# Mutations in a nanobody directed at a HicA family toxin

The target was the HicA family addiction module toxin of Caldithrix sp. RBG_13_44_9.

Target sequence: MSGRATIDLKVVRKKLRKLGFEEFKGAKHEKWKHPDGRIVMLSRGNQDVGPTLLKSICSQAIIDVHTFLKT

Starting nanobody, numbered sequentially along the chain: QVQLAETGGGLVQPGGARTLSCAASESIASLYTMGWYRQAPGKPRELVAEIDKDGSANYGDSLKGRFTISRDNAANTVNLQMNNLAPEDTALYYCNAILQRRGIYREYWGQGTQVTVSS

All structures and outcomes described here were computed, and none was measured.

## p.Tyr32Thr/p.Gly103Ala/p.Glu107Trp

This design was predicted to be a large loss for binding. In the parent sequence, Tyr32 (CDR1) hydrogen-bonded to target His29 and rested against Met41. In CDR3, Gly103 grazed target Ser59 and Gln60, and Glu107 formed a salt bridge with Lys33. The mutations removed an aromatic ring and a complementary charge, but no reliable complex emerged and their effects could not be separated.

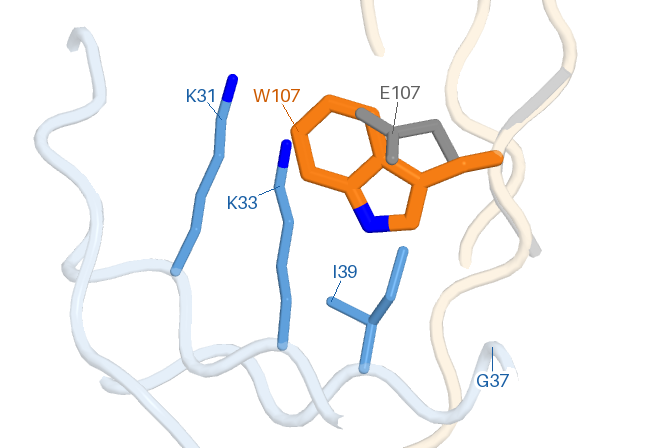
Overlay of p.Glu107Trp on the parent pose near target Lys31, Lys33 and Ile39, with the old side chain gray, the new one orange and target residues blue. In every panel, a dashed line is a polar contact in that particular model; only those that persist from model to model count as bonds in the text.

## p.Glu107Arg

With p.Glu107Arg, binding was expected to fall far below that of the parent sequence. No dependable pose was found. Reversing the charge opposite target Lys33 probably turned a salt bridge into a repulsion.

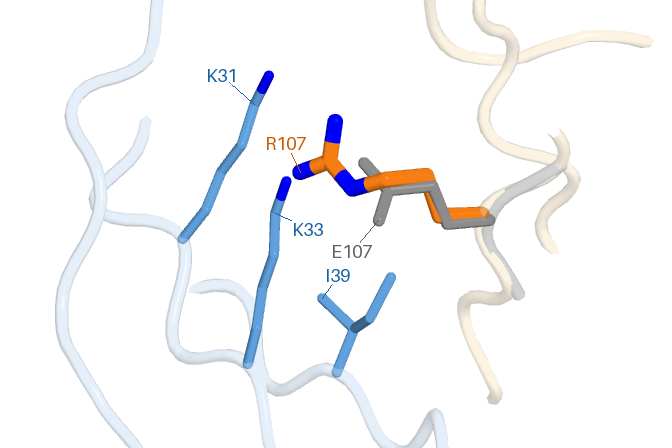
Overlay of p.Glu107Arg on the parent pose near target Lys31, Lys33 and Ile39.

## p.Arg106Met

If tested, p.Arg106Met should come out far behind the parent sequence. Arg106 in CDR3 had only brushed target Gly37 and Ile39, yet the methionine design had no credible pose. Such light contacts did not explain the result.

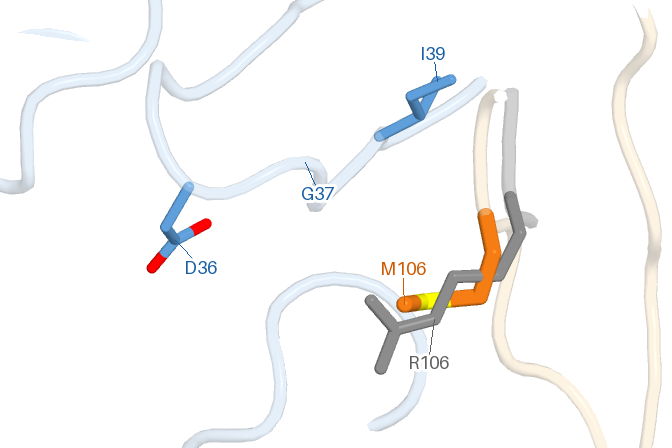
The p.Arg106Met mutation beside target Asp36, Gly37 and Ile39.

## p.Arg102Phe

Applied to this nanobody, p.Arg102Phe yielded a looser predicted binder. Arg102 in CDR3 lay at the edge of the interface, scarcely reaching target Ser59. The complex became uncertain with an aromatic ring there, for reasons the contacts did not reveal.

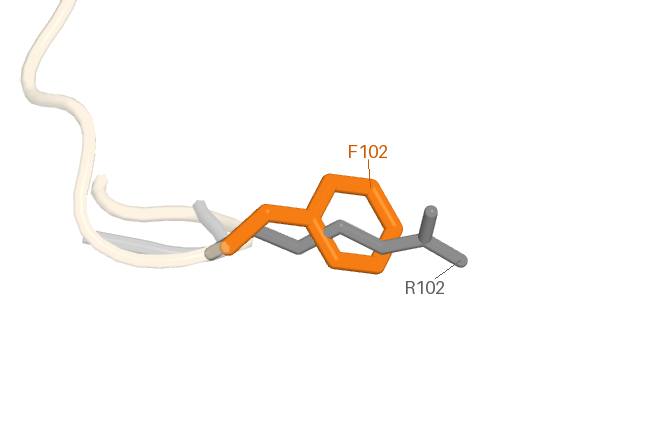
The p.Arg102Phe mutation, with no target residue close enough to be drawn.

## p.Asn58Ser

The model indicated that p.Asn58Ser weakened the interface. Asn58 in CDR2 had leaned on Ala27 in a target loop. Serine may have been too short to do so, although the pose was too uncertain to confirm this.

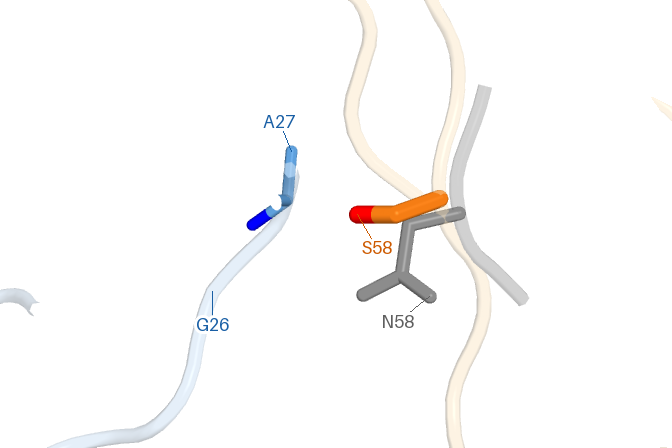
The p.Asn58Ser mutation beside target Gly26 and Ala27.

## p.Ala57Thr

The modelled complex suggested that p.Ala57Thr tightened binding. Ala57 in CDR2 had made no steady contact, whereas threonine just reached target Ala27. Nearby, binder Asp54 added packing to its salt bridge with target Lys28, so the benefit may have been indirect. This design became the parent sequence.

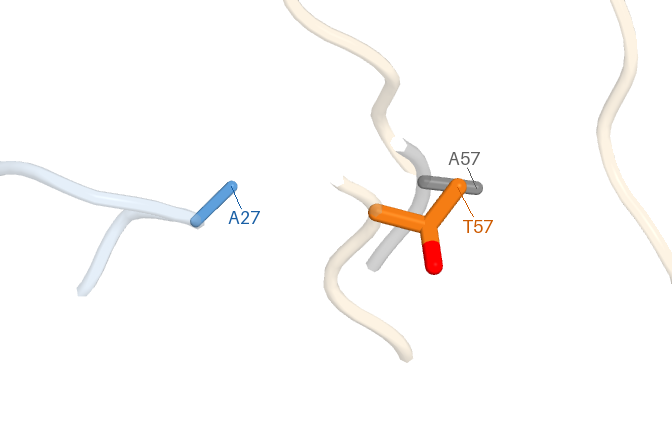
The p.Ala57Thr mutation beside target Ala27.

## p.Asp54Leu/p.Ser56Asn/p.Tyr105His

These mutations amounted to a large predicted loss for binding. In CDR2, Asp54 had paired with target Lys28 and Ser56 had lain against it, while Tyr105 in CDR3 had covered target Ile39, Met41 and Gln60. No trustworthy pose remained. Leucine could not sustain the salt bridge, but any of the mutations might have contributed.

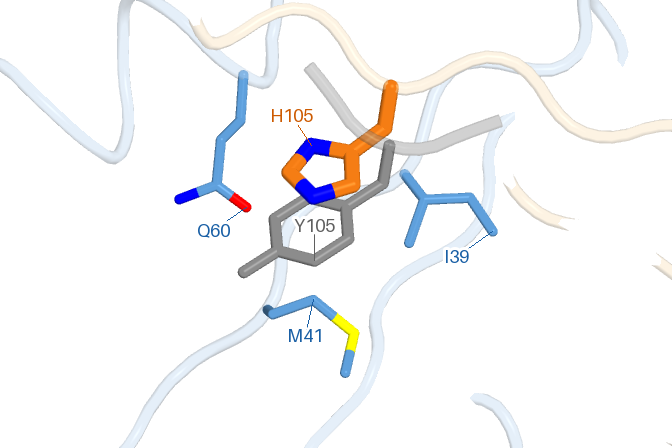
The p.Tyr105His mutation beside target Ile39, Met41 and Gln60.

## p.Tyr32Phe/p.Thr57Ala/p.Tyr105Asn

With this combination, binding was expected to increase over the parent sequence. Phe32 gave up the hydrogen bond to target His29 and packed against both His29 and Met41. Ala57, like threonine, grazed target Ala27. Asn105 lost the tyrosine's contact with target Met41 but stayed against Ile39, hydrogen-bonding to its backbone and to Gln60.

Elsewhere, binder Gly103 gained a main-chain hydrogen bond with target Gln60, and binder Asp52 and Ile98 gained packing against Lys28 and Lys31, respectively. A small amide may have let CDR3 settle closer to the target, though no single mutation could be credited. All three were carried forward.

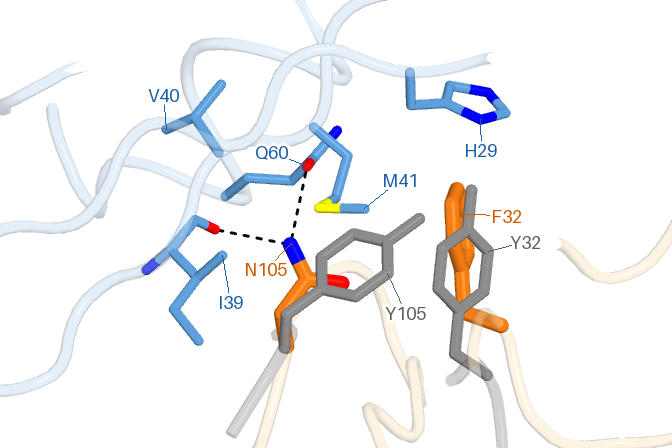
The p.Tyr32Phe/p.Tyr105Asn mutations among target His29, Ile39, Met41 and Gln60.

## p.Asp52Glu

In a test, p.Asp52Glu should come out ahead of the parent sequence. Asp52 in CDR2 had packed on target Lys28 and hydrogen-bonded to its backbone and to His29. Glutamate, one methylene longer, kept the His29 bond, lay along Ala27, Lys28 and His29, and hydrogen-bonded to the backbone of each.

This wider grip apparently outweighed the loss of binder Glu50's bond to the target Ala27 backbone and of binder Ile98's packing against Lys31 and Met41. The design became the new parent sequence.

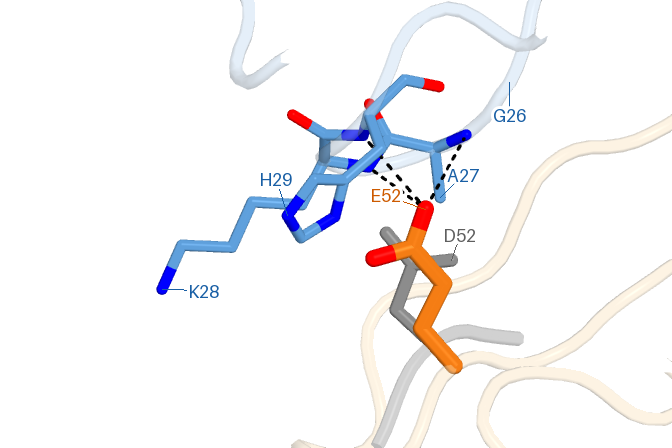
The p.Asp52Glu mutation beside target Gly26, Ala27, Lys28 and His29.

## p.Glu50Pro/p.Glu52Asp/p.Ser56Arg

Together, these CDR2 mutations yielded a much looser predicted binder, with no reliable pose. Proline removed the salt bridge from Glu50 to target Lys31, and aspartate shortened the reach of residue 52. Arginine brought a positive charge where Ser56 had brushed target Ala27 and Lys28. Since earlier designs had accommodated Asp52, that reversion alone seemed an unlikely explanation.

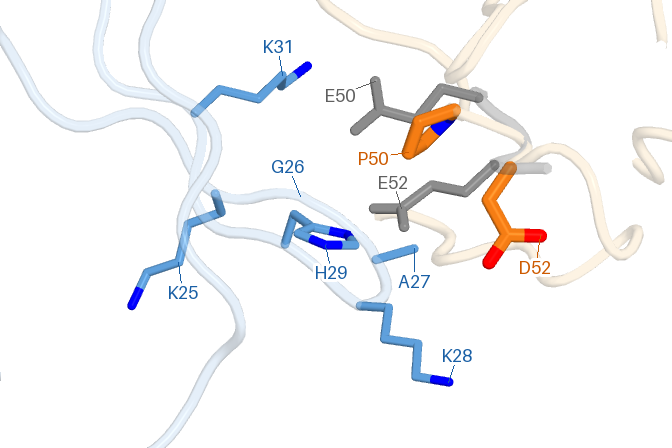
Overlay of p.Glu50Pro/p.Glu52Asp on the parent pose near target Ala27, Lys28, His29 and Lys31.

## p.Asp54Gly/p.Ile98Trp/p.Ile104Met

According to the model, these mutations greatly weakened the interface. Asp54 had formed a salt bridge with target Lys28. In CDR3, Ile98 had rested on target Ile39, and Ile104 had skimmed Ser59. The lost charge or crowding by tryptophan could have been responsible, but the uncertain pose left this unresolved.

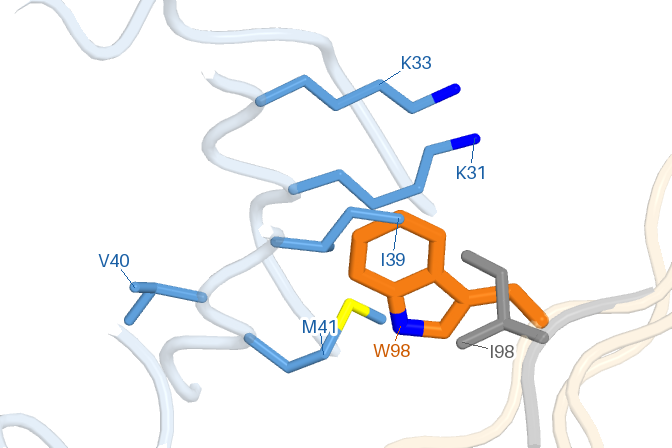
Overlay of p.Ile98Trp on the parent pose near target Lys31, Lys33, Ile39 and Met41.

## p.Glu52Lys/p.Ser56Gly/p.Gly103Phe

Modelling suggested that this design loosened binding greatly, and it gave no convincing pose. Lysine replaced the carboxylate that had held the target backbone from Ala27 to His29, and glycine removed a side chain lightly touching Ala27 and Lys28. Phenylalanine added bulk where the Gly103 backbone had hydrogen-bonded to target Ser59 and Gln60. Repulsion and crowding were both plausible, but neither was isolated.

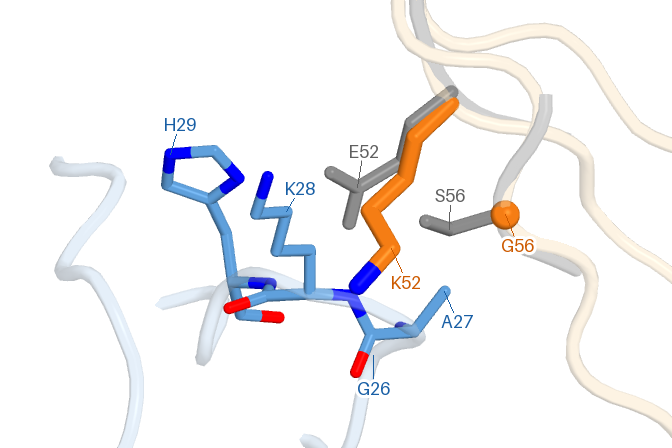
Overlay of p.Glu52Lys/p.Ser56Gly on the parent pose near target Ala27, Lys28 and His29.

## p.Glu52Pro

On its own, p.Glu52Pro was a large predicted loss for binding. Proline, which has no polar side chain, kept none of the glutamate's steady contacts with target Ala27, Lys28 and His29. The binder also lost the salt bridges from Glu50 to target Lys31 and from Asp54 to Lys28, along with Asn58's packing against Gly26.

New contacts from binder Leu47 to target Gly26 and from binder Glu107 to Lys31 did not compensate. Glu52 thus appeared to anchor its CDR2 neighbours, although proline may also have distorted the backbone.

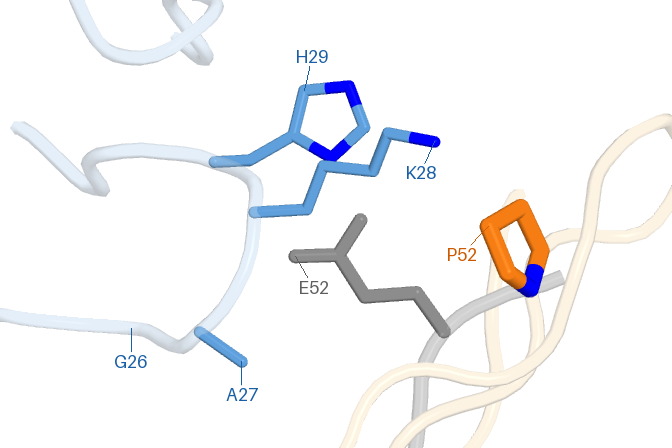
The p.Glu52Pro mutation beside target Gly26, Ala27, Lys28 and His29.

## p.Arg102Pro

With p.Arg102Pro, binding was expected to drop sharply relative to the parent sequence, and no dependable pose emerged. The arginine's faint contact with target Ser59 did not account for this. As phenylalanine had also fared poorly here, arginine may have supported the shape or solvation of CDR3.

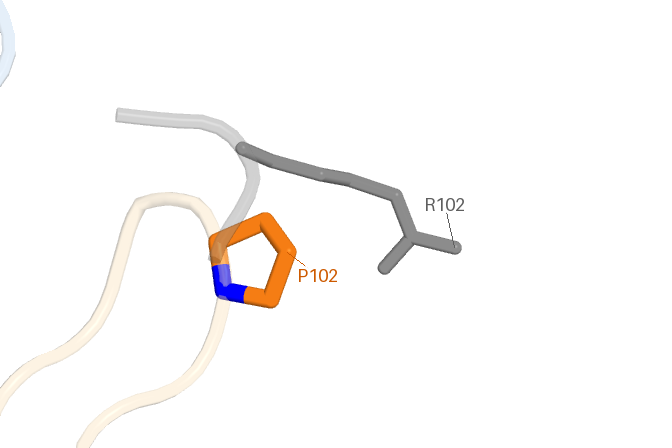
The p.Arg102Pro mutation, with no target residue near enough to be shown.

## p.Ala57Thr

If tested in this background, p.Ala57Thr should come out about level with the parent sequence. Both residues only grazed target Ala27, so threonine's earlier advantage seemed to depend on the surrounding sequence. Ala57 was retained.

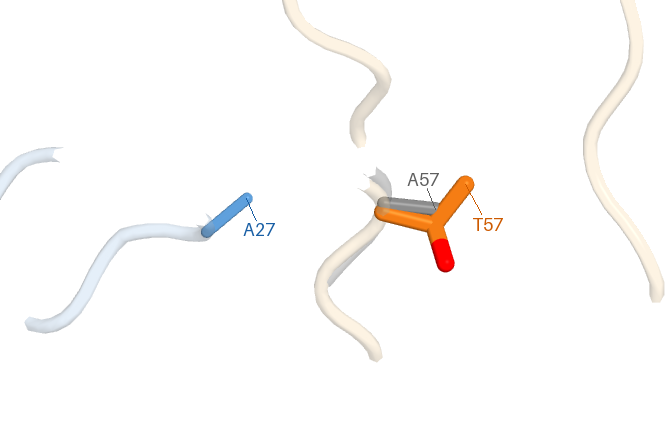
The p.Ala57Thr mutation next to target Ala27.

## p.Phe32Ile

Introducing p.Phe32Ile yielded a far looser predicted binder. Isoleucine kept the contact with target Met41 but lost His29. Binder Ile98 regained packing against target Lys31, while binder Asn58 lost its contact with Gly26 and binder Gly103 its bond to Ser59. Hydrophobicity alone seemed insufficient: a ring, whether tyrosine or phenylalanine, was probably needed to span His29 and Met41.

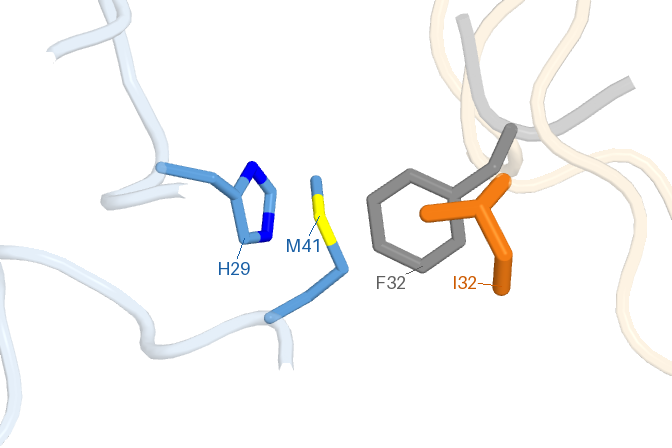
The p.Phe32Ile mutation beside target His29 and Met41.

## The final design

The best design carried p.Tyr32Phe/p.Asp52Glu/p.Tyr105Asn. It was predicted to bind far better than the starting nanobody, and its interface was modelled with confidence.

Final sequence: QVQLAETGGGLVQPGGARTLSCAASESIASLFTMGWYRQAPGKPRELVAEIEKDGSANYGDSLKGRFTISRDNAANTVNLQMNNLAPEDTALYYCNAILQRRGINREYWGQGTQVTVSS

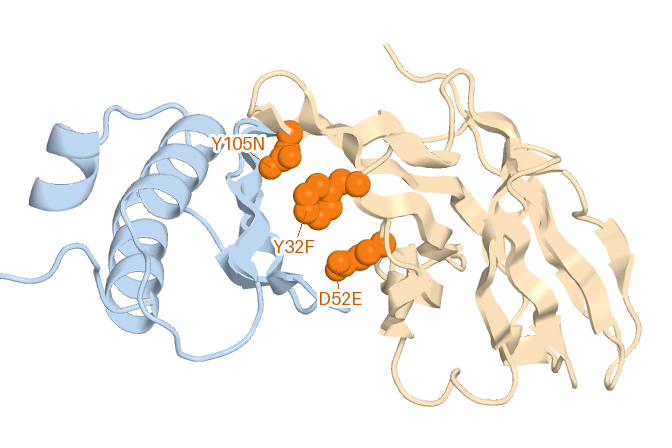
The whole final complex, with the target pale blue, the binder pale orange and side chains that differ from the start as orange spheres.

## What the target wants from a binder

The predictions favored acidic side chains facing the target's lysines: Glu50 at Lys31, Asp54 at Lys28 and Glu107 at Lys33. Framework Tyr37 added a hydrogen bond to target Lys31. Glutamate suited binder position 52 best, reaching the target backbone from Ala27 to His29, while binder Asn58 bonded to the Lys25 backbone and lay against Gly26 and Ala27.

On the target's strands, the predictions favored an aromatic binder residue 32 across His29 and Met41, and retained Ile98 against Ile39. Binder Asn105 linked the target Ile39 backbone to Gln60, and binder Gly103 met the helix at Ser59 and Gln60, although neither position was varied alone.

The changes to avoid were a positive charge at binder position 107, proline at 52, isoleucine at 32 and serine at 58. The predictions also favored keeping binder Arg102 and Arg106, even though both scarcely reached the target.